# Nanobody design against Campylobacter Cas2

The target is the CRISPR-associated endoribonuclease Cas2 from Campylobacter.

Target sequence: MRYLICYDIENSKNRTKLFERLKDFGLLAVQKSVFYGELSRADKLAIKELLSKYCAKSDKAIIASVNLDFNDTLGYTKECFESKIYEII

Starting nanobody, numbered sequentially rather than by an antibody scheme: EVQLQESGGGLVQAGGSLRLSCAASGRTSSIRLVGWFRQAPGKEREFVAEIIWTASITYYADSVKGRFTISRDNAKNTVYLQMNSLKPEDTAVYYCAAKEKGKQRYAYWGQGTQVTVSS

This is the structural model for those sequences.
């Protein structure tokens, strides 16, 4: 299942640490503080914990299940949003 | 590369228990997530359970929740699937699989181990 992960974190050290942790999941950094890609259920749970760890009380984050239409994007290549996932995994 | 080997399958009566093992070798430091899948004859492969390699974060298919437990032995590079209260519907070939750091998909798969639950 595909997700968009957005966060607004004021502390730059925490923002950088979260960015590096999110790369471990193979997600594409599509904008500053925005990641996109396919996650398993345990991956999603782990990301929720990471967001809780690095977000202070005033910070905000969103995990959204997303069916992005490439035609509704600007400045991206189709490769960013296509996945040749073999089967359901 | 990462190599996975399942063991612990067999024949068991309904209501019984089995413990499957998935031993990882090779570049095990690249593993971030291990999962169990199963495939019955004539059916598509289905997800059973998964665990984050370095943490206790787990997720289960609804059909096995409360009966199966996935765990990891940090010292042995091994993931276990404890299967309790087995049902004939649990009969399948069970596969373990792994995801690498920086990758979204399960790229490494074991050969599978047969579990047969008699009624």
């Amino acid at each position: 299942m595909r997700y968009l992960i957005c966060y607004d974190i004021e502390n730059s050290k925490n923002r950088t640490k979260l960015f590096e942790r999110l790369k471990d999941f193979g997600l594409l950094a599509v904008q500053k503080s925005v990641f996109y890609g396919e996650l398993s259920r345990a991956d999603k749970l782990a990301i929720k914990e990471l967001l809780s760890k690095y977000c202070a009380k005033s910070d905000k984050a969103i995990i959204a299940s997303v069916n992005l239409d490439f035609n509704d994007t600007l400045g991206y290549t189709k490769e960013c949003f296509e996945s040749k996932i073999y089967e359901i995994i | 590369e990462v190599q996975l080997q399942e063991s612990g399958g067999g024949l068991v009566q309904a209501g019984g228990s089995l413990r499957l093992s998935c031993a990882a070798s090779g570049r095990t430091s690249s593993i971030r997530l291990v999962g169990w899948f199963r495939q019955a004859p004539g059916k598509e492969r289905e997800f059973v359970a998964e665990i984050i390699w370095t943490a206790s974060i787990t997720y289960y298919a609804d059909s096995v929740k409360g009966r199966f437990t996935i765990s990891r032995d940090n010292a042995k590079n091994t993931v276990y699937l404890q299967m309790n209260s087995l049902k004939p519907e649990d009969t399948a070939v069970y596969y373990c699989a792994a995801k690498e750091k920086g990758k979204q998909r399960y790229a490494y798969w074991g050969q599978g181990t047969q579990v047969t639950v008699s009624s």

Every structure and effect described here is a computed prediction, and none has been confirmed by experiment.

## The helical face and the C-terminal tail

Q: Trial 1 makes Ala55Met in CDR2 and Lys103Phe in CDR3. What happens?

A: Predicted affinity rises. Both positions start with little or no target contact. Met55 now lies against helical target residues Ala46 and Glu49, while Phe103 meets Glu87 and Ile88 in the target's tail. Binder Arg105 also gains a salt bridge to target Glu38, though binder Glu50 loses a backbone hydrogen bond to target Arg41. Added nonpolar contact may explain the gain, and both changes enter the parent sequence.

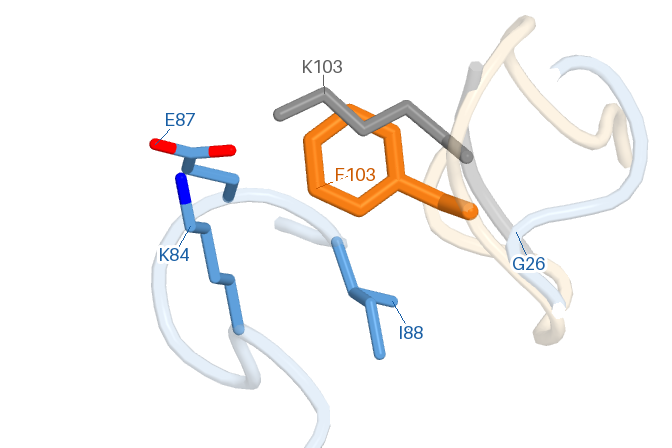
Lys103Phe near target Lys84, Glu87 and Ile88, with the old side chain gray, the new one orange and target residues blue. These views use one predicted model apiece and draw its polar contacts as dashes; the text follows the consensus of the predictions, so the two can differ.

Q: What do Arg32Asn in CDR1 and Ile52Asp in CDR2 do in trial 2?

A: They are predicted to destabilize the complex severely, leaving no reliable binding mode. In the parent, Arg32 hydrogen-bonds to the backbone of target Asp24 and Phe25, rests on Phe25 and pairs with Asp43. Asparagine is shorter and neutral. Aspartate at 52 would put a charge where isoleucine covers target Ala42 and Ala46. Either could be costly.

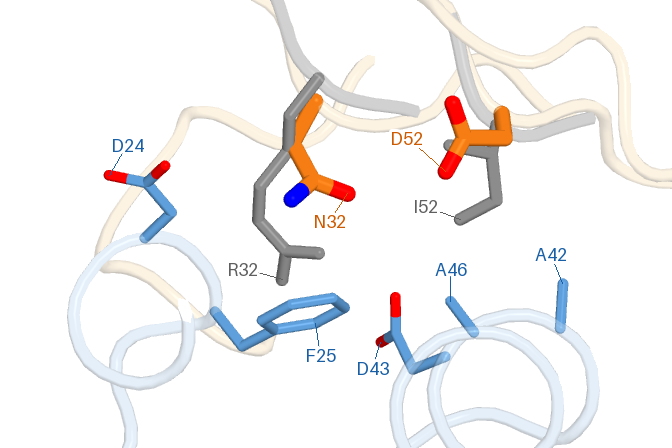
Arg32Asn and Ile52Asp laid onto the earlier pose, near target Asp24, Phe25, Ala42, Asp43 and Ala46.

Q: How does trial 3 fare with Ile52Trp and Gln104Ile?

A: Predicted affinity falls sharply, and the nanobody's placement becomes uncertain. Tryptophan may be too bulky for the site on target Ala42 and Ala46. Isoleucine cannot make the side-chain hydrogen bonds available to Gln104, which engages the backbone of target Gly26 and Glu38.

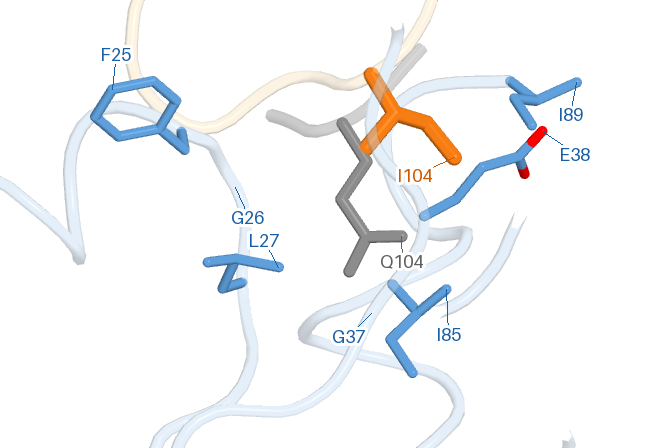
Gln104Ile near target Gly26, Gly37 and Glu38.

Q: Trial 4 introduces Glu100Ala and Tyr106Phe in CDR3. What follows?

A: The pair is predicted to stabilize the complex and joins the parent sequence. Their own contacts explain little: position 100 only grazes target Asp24 before and after, and Phe106 just reaches target Tyr86. Nearby, binder Phe103 gains contact with target Lys84, and binder Ala107 with Tyr86. Removing an acid near Asp24 might help, or the loop may settle differently.

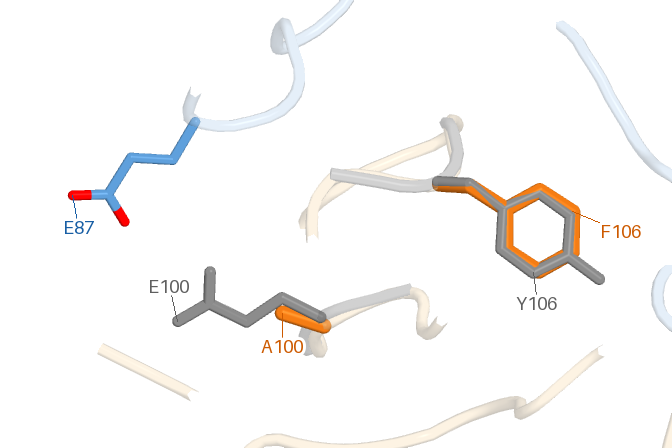
Glu100Ala and Tyr106Phe, shown with target Glu87.

## Along the target helix from Arg41 to Leu50

Q: What comes of Arg32Lys and Ile57Lys in trial 5?

A: Predicted affinity drops steeply, with no dependable pose. Lysine keeps the charge at 32 but lacks arginine's broad guanidinium group, which can serve several acceptors at once. At 57 it replaces a nonpolar residue covering target Ala42, Leu45, Ala46 and Glu49. The two effects cannot be separated.

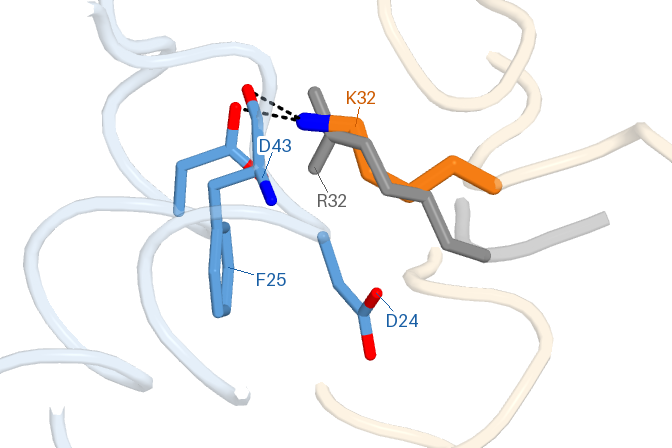
Arg32Lys near target Asp24, Phe25 and Asp43.

Q: And Ile57Val with Ala107Gly, in trial 6?

A: Predicted affinity holds about steady, so the parent sequence stays. Valine gives up target Glu49 but still covers Ala42, Leu45 and Ala46. Gly107 only brushes target Tyr86, where alanine had packed. The lost contacts appear dispensable.

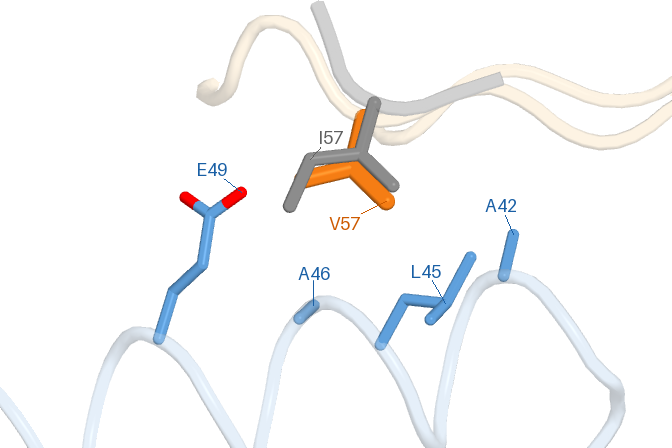
Ile57Val beside target Ala42, Leu45, Ala46 and Glu49.

Q: Trial 7 combines Ser56Asp, Ile57Val, Phe103Arg and Ala107Gly. What is the result?

A: Predicted stability is essentially unchanged, and nothing is kept. Position 56 has no lasting target contact in either form, Val57 behaves as before, and Gly107 leaves target Tyr86. Arg103 trades phenylalanine's packing on target Lys84 and Ile85 for a salt bridge to Glu87, perhaps an even exchange.

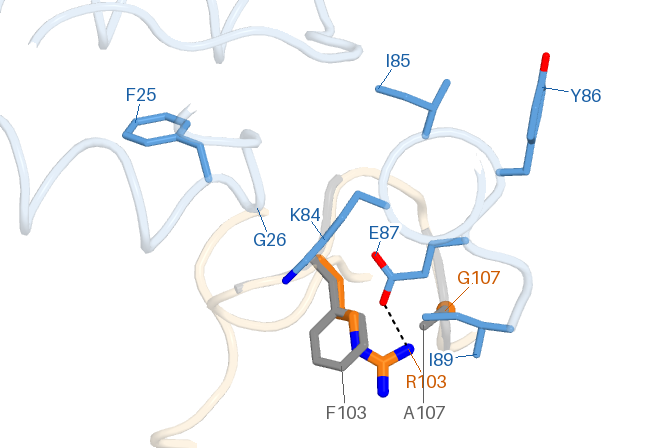
Phe103Arg and Ala107Gly near target Lys84, Ile85, Tyr86 and Glu87.

Q: Where do Tyr59Trp and Gly102Asn lead in trial 8?

A: Predicted affinity stays about level, and the parent sequence is retained. Trp59 keeps tyrosine's contacts with target Arg41 and Ala42 and adds Leu45, while binder Met55 loses target Leu50. Asn102 preserves the hydrogen bond to target Asp24, which joins two backbones and needs no side chain.

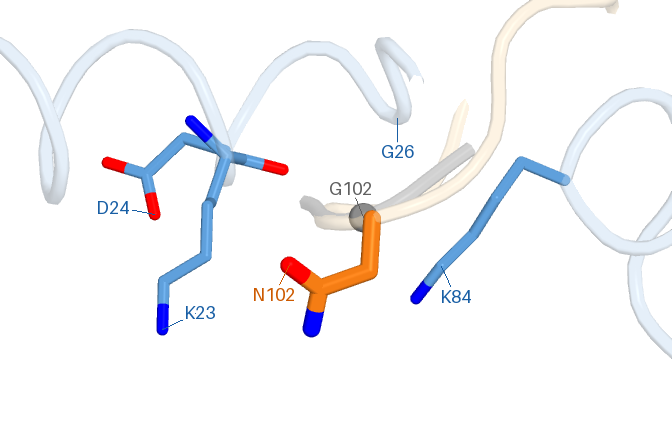
Gly102Asn near target Lys23, Asp24 and Gly26.

## Around target Asp43 and Arg21

Q: Trial 9 tests Arg32His and Lys99Ser. How does the complex respond?

A: The changes are predicted to destabilize it. Arg32 and Lys99 both form salt bridges with target Asp43 in the parent. His32 offers a hydrogen bond there and touches target Asp24 and Phe25, but no longer bonds to their backbone. Ser99 has no stable contact, and binder Arg105 loses its bridge to target Glu38. Leaving Asp43 without a charged partner is a plausible cost.

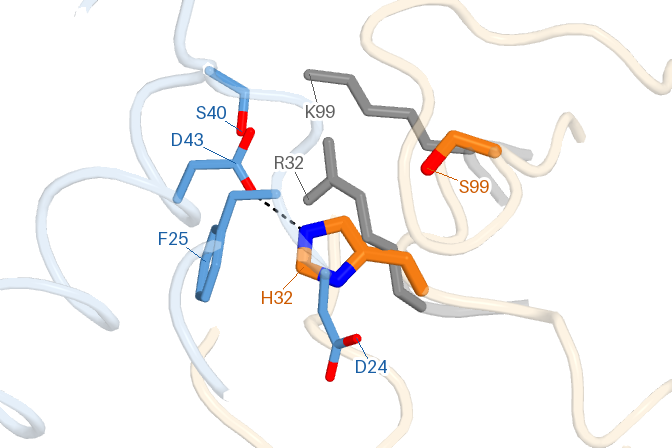
Arg32His and Lys99Ser near target Asp24, Phe25 and Asp43.

Q: What about Ile52Leu, Ala100Val, Phe103Arg and Phe106Gly in trial 10?

A: Predicted affinity falls. Leu52 still covers target Ala42 and Ala46, and positions 100 and 106 have little contact either way. This time Arg103 leaves the target's tail without bridging to Glu87. Binder Lys99 loses its bridge to target Asp43, and binder Gln104 its hydrogen bond to target Gly26, suggesting that CDR3 sits less well.

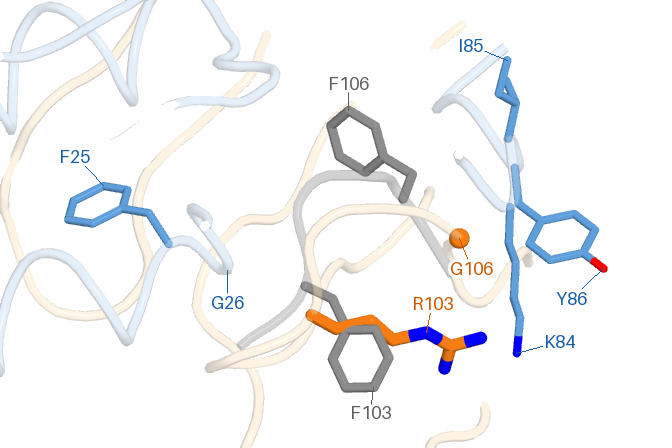
Phe103Arg and Phe106Gly near target Phe25, Gly26, Lys84, Ile85 and Tyr86.

Q: Trial 11 brings together Thr54Asp, Ser56Asp, Ile57Val and Ala107Gly. What happens?

A: Predicted affinity rises, and all four pass into the parent sequence. Thr54 had no regular partner, whereas Asp54 forms a salt bridge with target Arg21. Asp56 stays off the target, while Val57 and Gly107 shed contacts as in trial 6. Binder Ala100 and Tyr108 gain packing on target Glu87. The new bridge is a plausible contributor, since the other three changes appeared in neutral trials, but Thr54Asp is never tested alone.

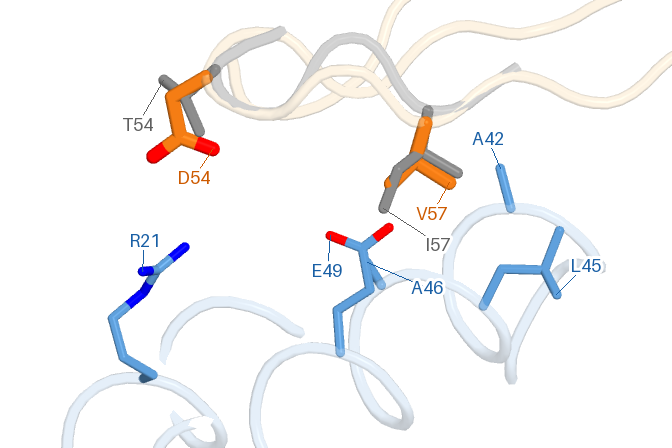
Ile57Val and Thr54Asp near target Arg21, Ala42, Leu45 and Ala46.

## The polar groups at target Asp24, Glu38 and Ser40

Q: What is the effect of Ser30Asn, Arg32Trp, Gly102Asp and Arg105Asn in trial 12?

A: The set is predicted to destabilize the complex greatly, and no convincing pose emerges. Ser30 hardly contacts the target, but the arginines have many partners. Besides removing Arg32's network, the trial takes away Arg105, which pairs with target Glu38 and lies along Ile85 and Tyr86. Asp102 would also bring an acid beside target Asp24.

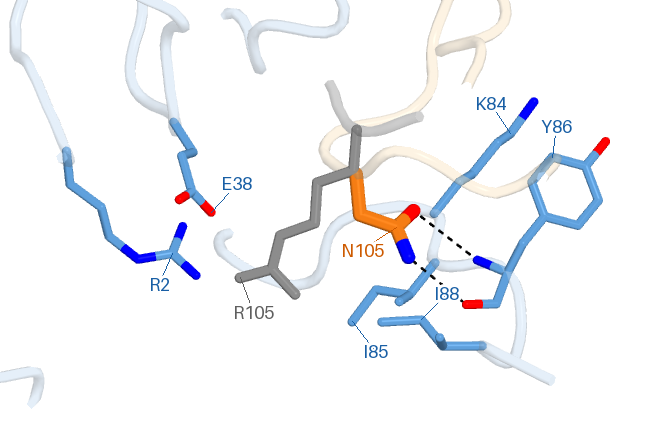
Arg105Asn near target Arg2, Glu38, Ile85 and Tyr86.

Q: Trial 13 makes Ser30Ala, Glu50Asn, Val57Gln and Thr58Ser. How does it do?

A: Predicted affinity falls a long way, and the binding mode is unresolved. Ser30 and Thr58 are marginal contacts. Binder Glu50, however, hydrogen-bonds to target Ser40 and the backbone of Arg41 and Ala42. A helix's first turn has free NH groups that suit a carboxylate, and shorter, neutral asparagine may serve them poorly. Gln57 also brings a polar group to a nonpolar patch.

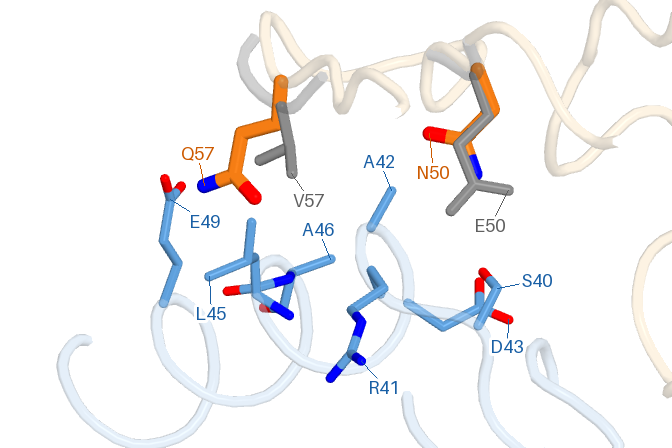
Val57Gln and Glu50Asn laid onto the earlier pose, near target Ser40, Arg41, Ala42, Leu45 and Ala46.

Q: What do Lys99His and Gly102Asn produce in trial 14?

A: They produce a large fall in predicted affinity. His99 loses the salt bridge to target Asp43, and binder Arg32 loses its hydrogen bond to target Phe25. Asn102 keeps its backbone bond to target Asp24. Because Asn102 was tolerated in trial 8, suspicion rests on position 99, although the parent sequence has since changed.

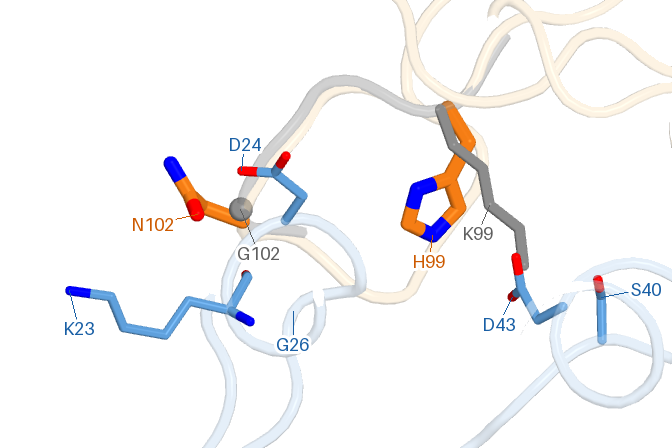
Gly102Asn and Lys99His near target Asp24, Ser40 and Asp43.

Q: Trial 15 tries Glu50Leu, Ile52Leu, Thr58Gly and Tyr108Asn. What is predicted?

A: They are predicted to destabilize the complex strongly, and the nanobody shifts. Binder Leu50 packs on target Ala42 and Ala46 but cannot make glutamate's hydrogen bonds. Leu52 moves from those alanines to target Phe25, and binder Arg32 loses both backbone bonds. Gly58 gives up a faint contact, and Asn108 loses tyrosine's hydrogen bond to target Glu87. The new packing apparently cannot replace these polar anchors.

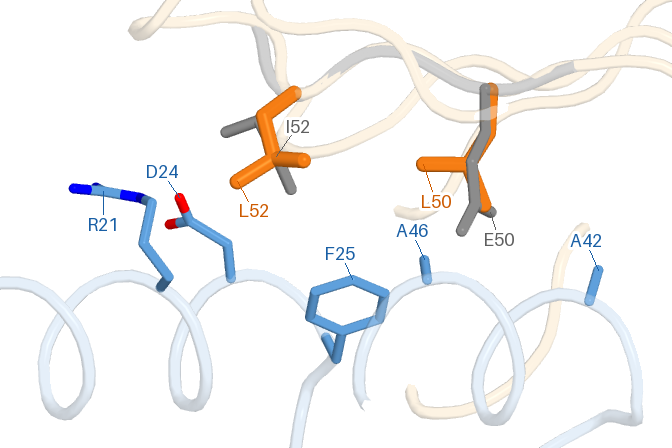
Glu50Leu and Ile52Leu near target Phe25, Ala42 and Ala46, with the old binder laid onto the new pose.

## Target Phe25, the paired alanines and the tail

Q: How do Arg32Tyr, Thr58Ile, Lys101Val and Tyr108Phe fare in trial 16?

A: Predicted affinity drops heavily, with no trustworthy pose. Two positive charges disappear: Arg32 beside target Asp43, and Lys101, which rests on target Asp24. Phe108 lacks the hydroxyl that can bond to target Glu87, while Thr58 had only grazed target Leu45. The acidic surface probably loses too many partners.

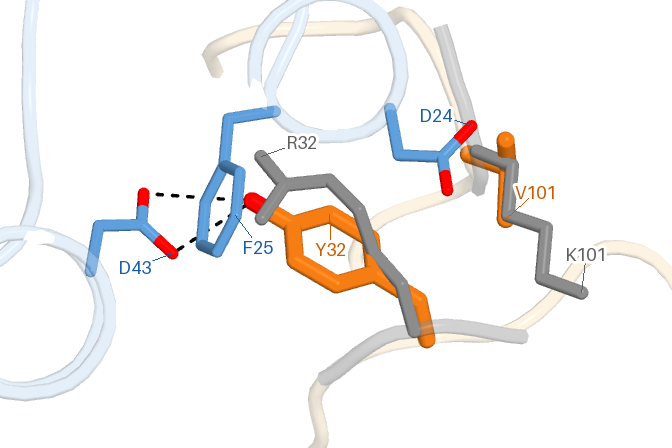
Arg32Tyr and Lys101Val near target Asp24, Phe25 and Asp43.

Q: Trial 17 makes Ile52Asp, Asp54Thr, Phe103Arg and Arg105Ser. What results?

A: Severe destabilization is predicted, and the nanobody cannot be placed with confidence. The changes remove the groups that bridge to target Arg21 and Glu38, and replace Phe103, which now spans target Lys84 to Glu87. Asp52 again puts charge at the nonpolar site on the helix. No single cause stands out.

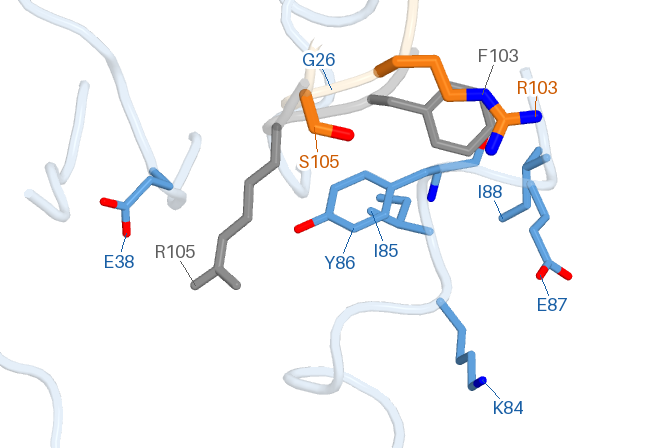
Phe103Arg and Arg105Ser near target Glu38, Lys84, Ile85, Tyr86 and Glu87.

Q: What follows from Ile52Tyr and Phe106Pro in trial 18?

A: Predicted affinity falls sharply. Tyr52 keeps target Ala46 but swaps Ala42 for Phe25, so the ring may fit poorly where isoleucine sat. Pro106 loses a slight touch on target Tyr86, and neighboring Arg105 no longer packs on target Glu38. Proline's restricted backbone could be disturbing CDR3.

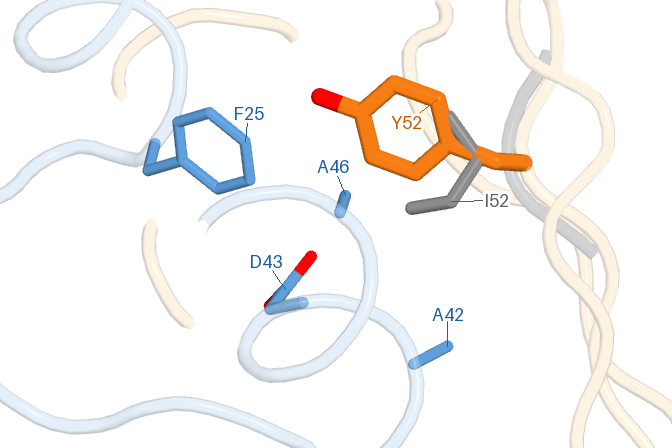
Ile52Tyr near target Phe25, Ala42 and Ala46.

Q: Trial 19 combines Ile52Thr, Tyr59His, Phe103Val and Arg105Leu. What do they do?

A: They are predicted to destabilize the complex. Thr52 scarcely reaches target Ala42 and Ala46, His59 keeps target Arg41 but loses Ala42, and Val103 loses target Glu87. Leu105 still packs on target Glu38 and Ile85 but cannot form a salt bridge. Several modest losses probably add up.

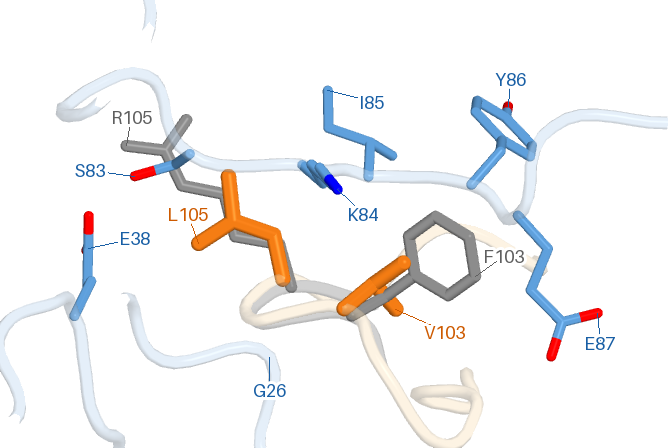
Phe103Val and Arg105Leu near target Glu38, Ser83, Lys84, Ile85 and Glu87.

## The whole interface

The best design comes from trial 11 and carries Thr54Asp, Ala55Met, Ser56Asp, Ile57Val, Glu100Ala, Lys103Phe, Tyr106Phe and Ala107Gly. Its predicted affinity is far above that of the start, and its interface is modelled with confidence.

Final sequence: EVQLQESGGGLVQAGGSLRLSCAASGRTSSIRLVGWFRQAPGKEREFVAEIIWDMDVTYYADSVKGRFTISRDNAKNTVYLQMNSLKPEDTAVYYCAAKAKGFQRFGYWGQGTQVTVSS

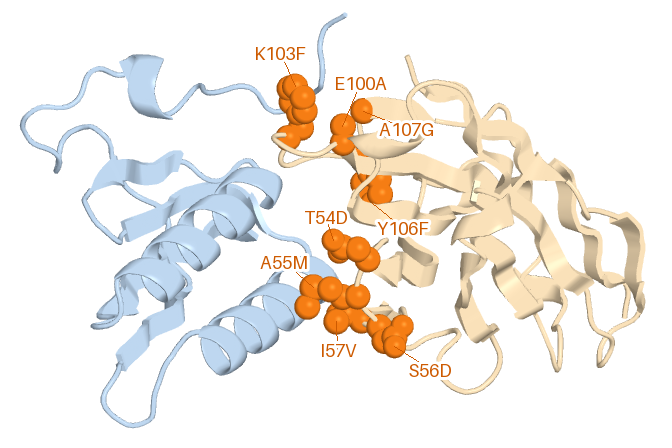
The final complex, with the target pale blue, the binder pale orange and side chains that differ from the start as orange spheres.

Every trial changes several residues, so the preferences of single positions are inferences. The predictions favor positive partners for the target's acids: binder Arg32 and Lys99 at target Asp43, and binder Arg105 at target Glu38. They also favor side chains that hydrogen-bond to the target's backbone, namely Arg32, Glu50 and Gln104.

On the target helix around Ala42 and Ala46, they favor nonpolar cover from the binder: isoleucine at 52, methionine at 55, isoleucine or valine at 57, and tyrosine or tryptophan at 59. The best design also places Asp54 opposite target Arg21, with Phe103 and Tyr108 along the target's tail.

Binder positions 56, 102 and 107 appear to allow some variation. The predictions argue against replacing Arg32, even with lysine, removing the charge at 50, 99 or 105, or putting polar residues at 57. They also disfavor replacing Ile52, whether with a polar residue, an aromatic ring or even leucine.